# A nanobody on the helical face of a tail assembly protein

The nanobody covered a largely helical surface of its target, a tail assembly protein, where small and hydrophobic residues lay among charged side chains and short loops.

Target sequence: MTTNSPVVVTMKDIRACKMCSGGTRDFFRRHNMDWSKFLAEGLPEEQFIATGDAMAMQVVNKARERHGR

Starting nanobody: QVQLVESGGGSVQPGESLRLSCQASGRISSFIAMAWYRQAPGKQRELVARIFSSGSTIYGDSAWGRFTISRDNTRNTVYLQMTSLNVEDTAVYYCNGIRYRGSSYTGIYQYWGRGTQVTVSS

Predicted starting complex, target first:
């Protein structure tokens, strides 16, 4: 199976990084990421990667690990 | 090494339009995303608009409904069409690009332009 499909980041990945919910919501606000959509269905990893933020990359790495990457 | 160069800034009156251009020295099709940010005096740099390689877009709160990001891969250029400008849009506008470091997709390169000044005054 190809593994190049976009990984979806969810709240599981935030928790795996042990980040507080207040800091996460502020991050979403600063980068105009849809918090409600994130809670409901997650967001594609590209939105996190596109921020250029080191903590966002940590979250992406956890999501990739969860999907076997 | 990729260079990003902004142009199209200038002074305009409220209600007028401007189109900013960002020319890349390399292929923009290799970027995960390109974006426009802006920074007004005394304020933090904020996202204005982002366009992903897929063509999907995200707009900052300040840009909603007035600005459009687009790109032309053949010209290696990203545009920001700004309409209904007001005094609060006065800022330096920066082009930004993100691409993967190597084929492993585990790291990124981030590129910034020097910025172009937009001034809206009556």

All structures were predicted, and every verdict on binding came from computed assessments of those interfaces rather than from measurement. Numbering ran sequentially along each chain, not by an antibody scheme. Each step made substitutions in the working design, the best nanobody up to that point.

## CDR3 and the target's Ala50, Gly52 and Arg64

The first variant, Tyr105 to Trp with Ile108 to Leu, showed reduced predicted binding. In CDR3, the backbone of Tyr105 had hydrogen-bonded to target Arg64, while Ile108 rested on target Gly52. The variant found no reliable placement, leaving the cause unclear.

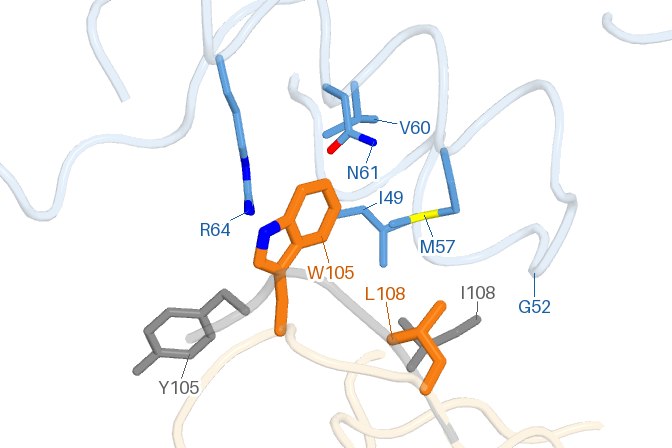
Tyr105 to Trp and Ile108 to Leu near target Gly52, Met57 and Arg64, with old side chains gray, new ones orange and target residues blue. Throughout, dashed lines are the polar contacts of just the one model drawn; a bond that most other predictions lack is treated as absent in the text.

Next came Ile58 to Met in CDR2 and Ile98 to Val in CDR3, and predicted affinity improved greatly. Met58 kept the contact with target Gln47, while the shorter Val98 touched target Gly52 instead of Ala50. Binder Gln44 gained a hydrogen bond to target Arg29 and contact with Arg30, and binder Gln110 met target Gly52. Neither substitution could be credited alone, and both entered the working design.

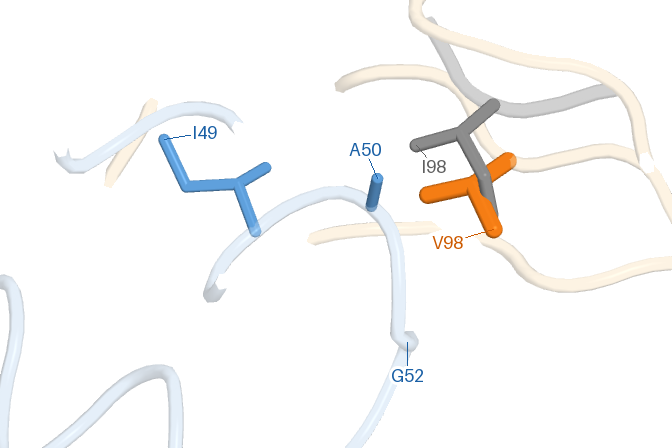
Ile98 to Val beside target Ile49, Ala50 and Gly52.

For Tyr105 to Glu, affinity was estimated to be close to that of the working design. The hydrogen bond to target Arg64 survived, plausibly because it used the binder's backbone. Tyr105 stayed.

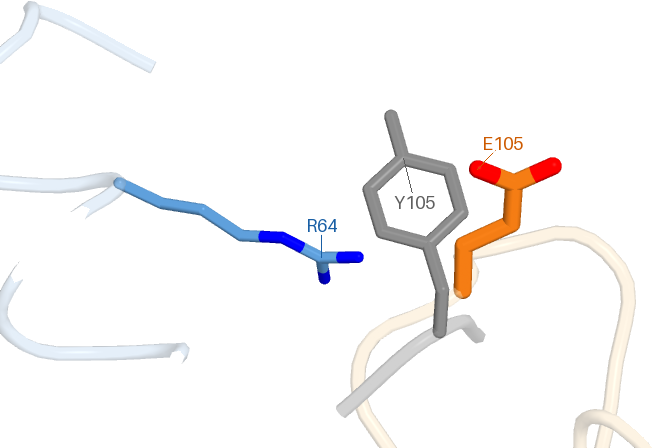
Tyr105 to Glu beside target Arg64.

With Val98 to Ile and Ser103 to Ala, modelled binding seemed far weaker. Ile98 returned to target Ala50, and neither residue at CDR3 position 103 made steady contact. The nanobody shifted: Ser54 gained a hydrogen bond to target Glu46, but framework Tyr37 and Gln44 lost theirs to target His31 and Arg29.

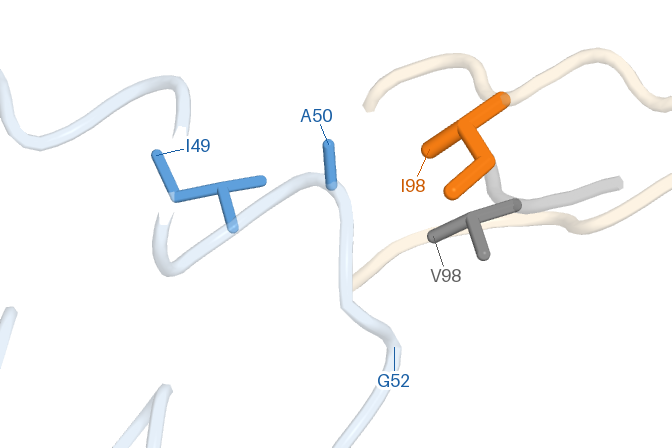
Val98 to Ile beside target Ile49, Ala50 and Gly52.

Val98 to Leu alone showed sharply reduced predicted binding. Leucine also met target Ala50 rather than Gly52, and the nanobody again shifted, trading the same framework bonds for bonds from Ser54 and Ser56 to target Glu46. One extra carbon apparently changed how the whole binder sat.

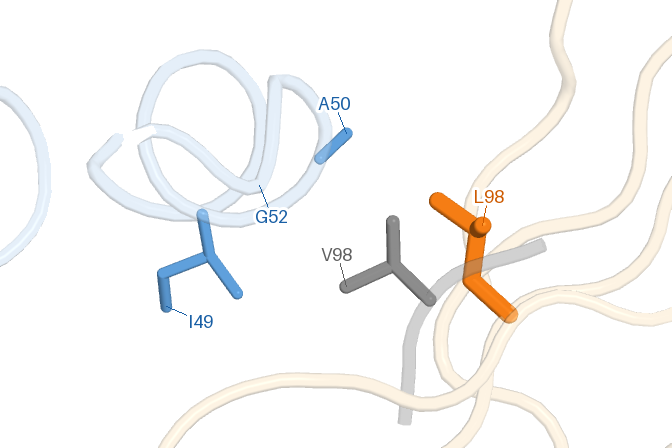
Val98 to Leu beside target Ile49, Ala50 and Gly52.

The following step was Tyr105 to Asp, and computed affinity was maintained. Aspartate kept the backbone bond to target Arg64 and added a salt bridge, perhaps offset by the cost of pulling charges out of water. Tyr105 was retained.

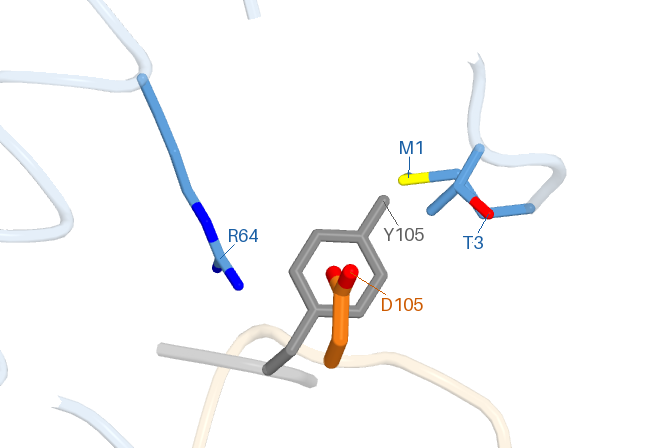
Tyr105 to Asp near target Met1, Thr3 and Arg64.

## The three CDRs around the central patch

Combining Ala33 to Tyr, Tyr105 to Asp and Gln110 to Leu gave a far lower estimated affinity. Ala33, in CDR1, had lain against target Ala50, and Gln110 against target Gly52, but the variant had no dependable pose. Since Asp105 had been tolerated alone, suspicion fell on the bulky Tyr33 or the nonpolar Leu110.

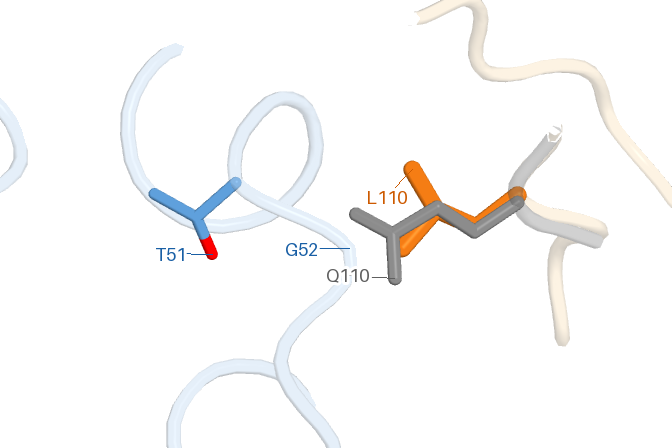
Gln110 to Leu near target Thr51 and Gly52, with the variant laid onto the earlier pose.

Predicted binding for Val98 to Ile, Tyr100 to Arg and Tyr105 to Ala seemed much weaker. Tyr100, in CDR3, had touched target Ile49 and hydrogen-bonded to Arg64. In the shifted complex, Ile98, Arg100 and Ala105 only grazed target Ala50, Ile49 and Met57, respectively, and the framework bonds to target His31 and Arg29 disappeared.

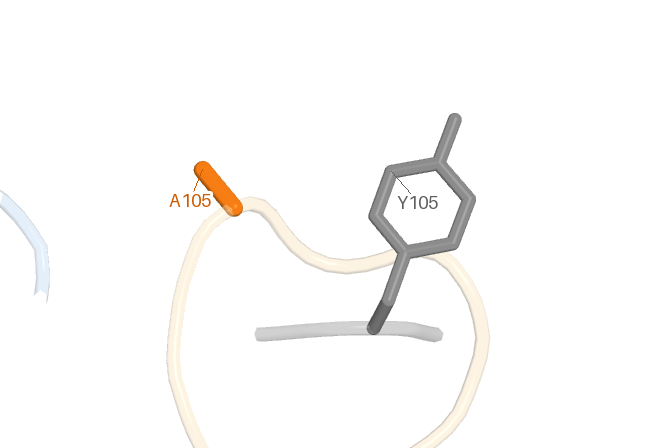
Tyr105 to Ala, with the old binder laid onto the new pose and no target residue near enough to draw.

The Phe52 to Leu variant showed greatly reduced binding in the model. This CDR2 ring had spanned target Glu46 and Ala50, whereas leucine reached only Glu46. CDR3 gained contacts with target Ile49 and Met57 but lost the Tyr105 bond to target Arg64. The broad, flat ring probably helped seat the binder.

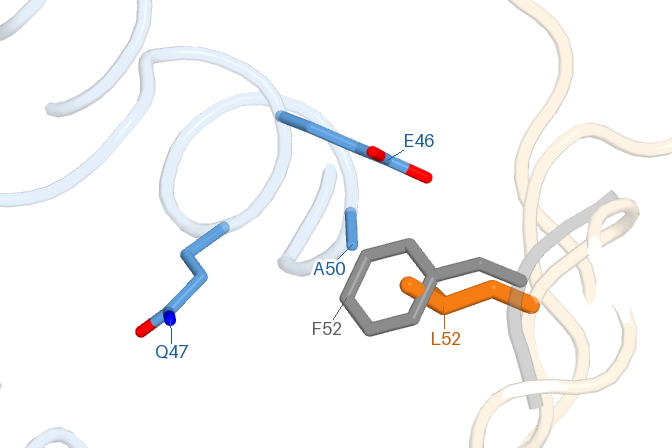
Phe52 to Leu beside target Glu46, Gln47 and Ala50.

Val98 to Ile, Ser103 to Ala and Tyr109 to Asp followed, and predicted affinity worsened greatly. Ile98 touched both target Ala50 and Gly52, while CDR3 positions 103 and 109 had no lasting contact before or after. Binder Gln44 again lost its bond to target Arg29, as in the earlier variants that enlarged Val98.

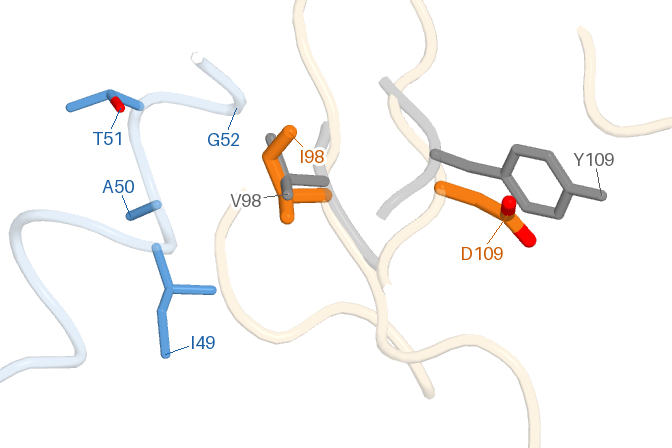
Val98 to Ile and Tyr109 to Asp near target Ile49, Ala50 and Gly52.

For Ile108 to Leu, affinity was estimated to be higher than that of the working design. Isoleucine had touched target Gly52 and Met57. Leucine, which branches farther from the backbone, also reached target Ile49, probably covering this hydrophobic patch more fully. Leu108 was carried forward. This cast suspicion on Trp105 in the first step, although the background had differed.

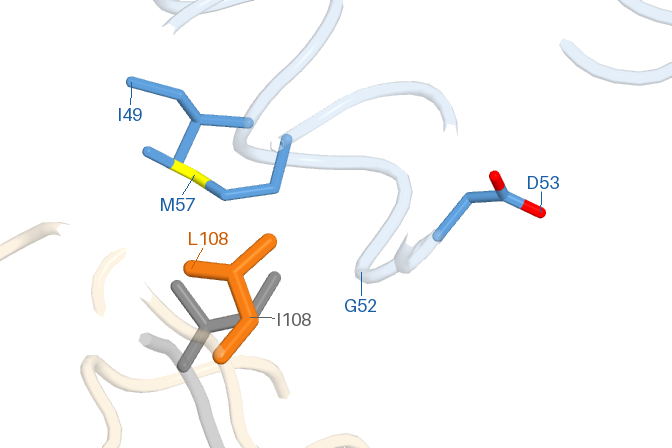
Ile108 to Leu among target Ile49, Gly52, Asp53 and Met57.

With Ala33 to Ile and Tyr59 to Gln, computed binding seemed far weaker. Ala33 had touched target Ala50, and the backbone of CDR2 Tyr59 had bonded to target Asn32. No trustworthy pose emerged. Crowding at position 33 would fit both this and the tyrosine variant, but was never tested alone.

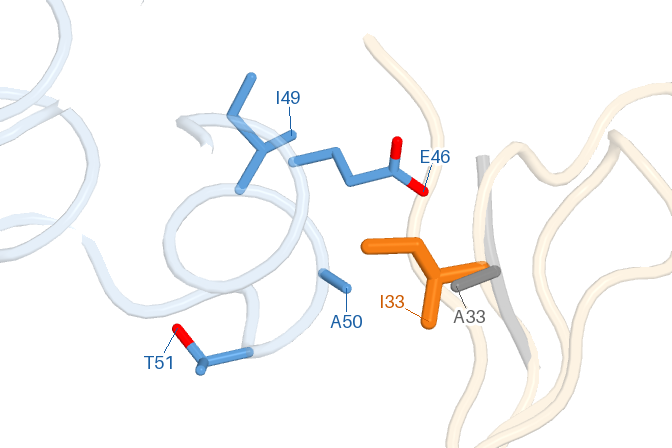
Ala33 to Ile near target Glu46, Ile49 and Ala50, with the variant laid onto the earlier pose.

Arg50 to His, in CDR2, showed much poorer predicted binding. Histidine still touched target Ala50 but lost arginine's hydrogen bond to that residue's backbone. The shorter side chain presumably could not bring a donor within reach.

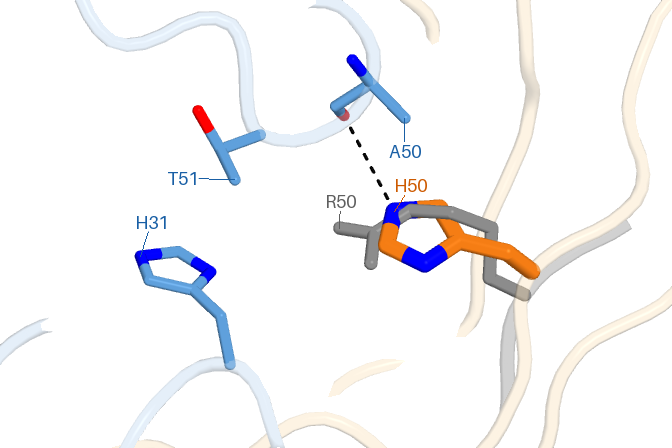
Arg50 to His near target His31, Ala50 and Thr51.

## The edge of CDR3 and the target's backbone

Thr106 to Asp, Leu108 to Ile and Gln110 to His came next, and modelled affinity fell steeply. CDR3 position 106 lost its backbone bond to target Asn61, Ile108 fell short of target Ile49, and binder Tyr100 and Tyr105 both released target Arg64. His110 gained a bond to the backbone of target Gly52, which evidently did not compensate.

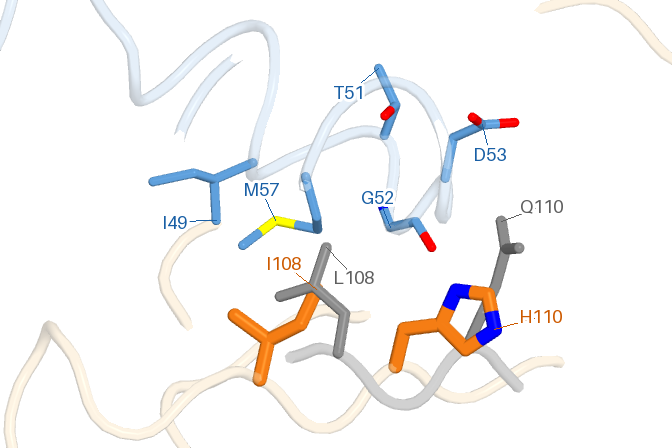
Leu108 to Ile and Gln110 to His near target Ile49, Gly52 and Met57.

For Val98 to Trp with Tyr100 to Glu, estimated affinity was far below that of the working design. Val98 had touched target Gly52 and Tyr100 had bonded to target Arg64, but the variant could not be placed with confidence. Tryptophan was plausibly too large, though losing the tyrosine may also have mattered.

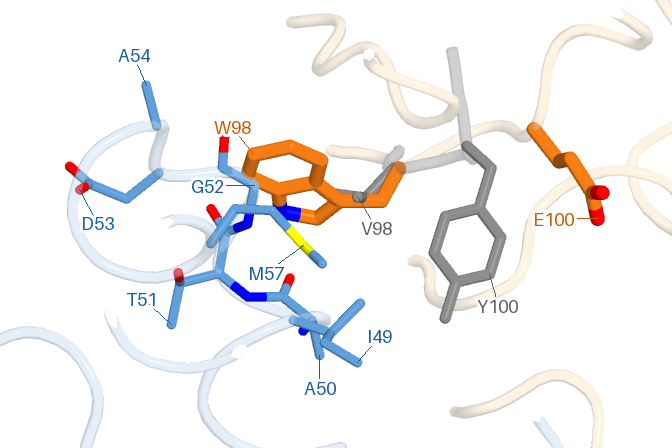
Val98 to Trp and Tyr100 to Glu near target Ile49, Ala50 and Gly52, with the variant laid onto the earlier pose.

Predicted binding for Arg50 to Tyr, Tyr105 to His and Gln110 to Leu seemed far weaker. The original residues had engaged target Ala50, Arg64 and Gly52, respectively, and the variant had no credible pose. Losing arginine was a likely contributor, given the histidine result at position 50.

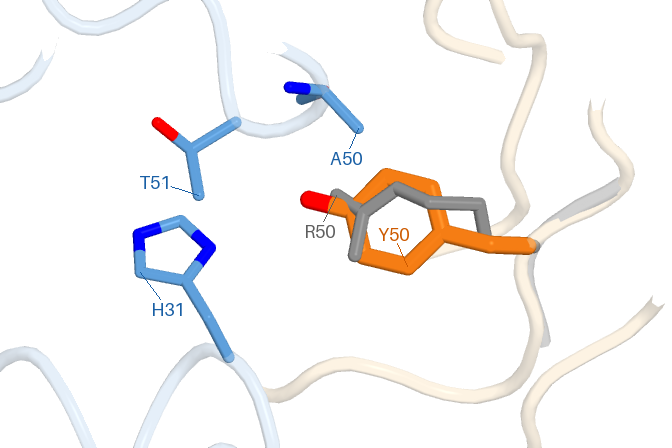
Arg50 to Tyr near target His31, Ala50 and Thr51, with the variant laid onto the earlier pose.

The CDR3 variant Gly107 to Glu, Tyr109 to Asp and Gln110 to Asn showed improved predicted binding. Position 107 still only brushed target Met57, and position 109 remained without steady contact. Asn110 kept touching target Gly52 and added a hydrogen bond to its backbone, which glycine leaves exposed. That bond offered a plausible but unisolated explanation, and all three substitutions were kept.

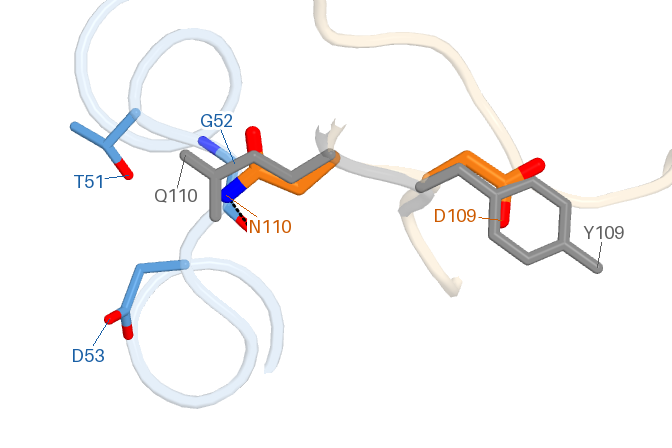
Gln110 to Asn and Tyr109 to Asp near target Thr51, Gly52 and Asp53.

Val98 to Ser was tried, and computed affinity worsened greatly. Serine bonded to the backbone of target Ala50, but valine's contact with target Gly52 vanished, as did the Asn110 bond there. A smaller, polar residue apparently could not replace valine's nonpolar fit.

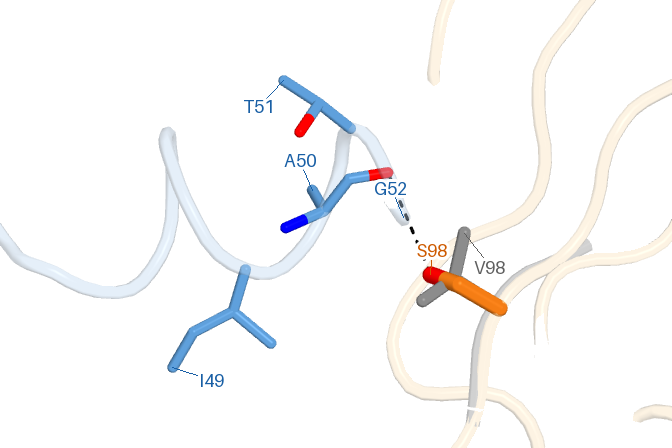
Val98 to Ser beside target Ile49, Ala50 and Gly52.

## The whole interface

The best design carried Ile58 to Met, Ile98 to Val, Gly107 to Glu, Ile108 to Leu, Tyr109 to Asp and Gln110 to Asn. It had a confidently modelled interface and was predicted to bind far better than the starting nanobody.

Final nanobody: QVQLVESGGGSVQPGESLRLSCQASGRISSFIAMAWYRQAPGKQRELVARIFSSGSTMYGDSAWGRFTISRDNTRNTVYLQMTSLNVEDTAVYYCNGVRYRGSSYTELDNYWGRGTQVTVSS

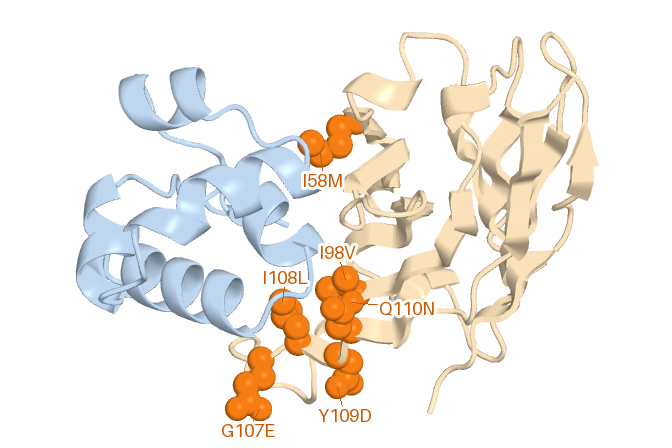
The final complex, with the target pale blue, the binder pale orange and side chains that differ from the start as orange spheres.

The predictions favored a close fit over target Ile49, Ala50, Gly52 and Met57. On the binder, that meant a compact, nonpolar Val98, a leucine at 108, an aromatic Phe52 and probably a small Ala33. They also favored a long donor, Arg50, for the backbone of target Ala50, and possibly Asn110 for that of target Gly52.

Around this center, the favored design kept hydrogen bonds from framework Tyr37 to target His31, from Gln44 to target Asp26 and Arg29, and from Tyr100 to target Arg64. The binder's backbone at Leu47, Tyr59, Tyr105 and Thr106 held target Arg30, Asn32, Arg64 and Asn61, respectively. Position 105 accepted acidic side chains without a predicted gain.

The predictions argued against making Val98 larger or polar, shortening Arg50 and removing the ring of Phe52, and less certainly against bulk at position 33. New hydrogen bonds were not favored when they came at the expense of the central packing or the framework's hold on the target.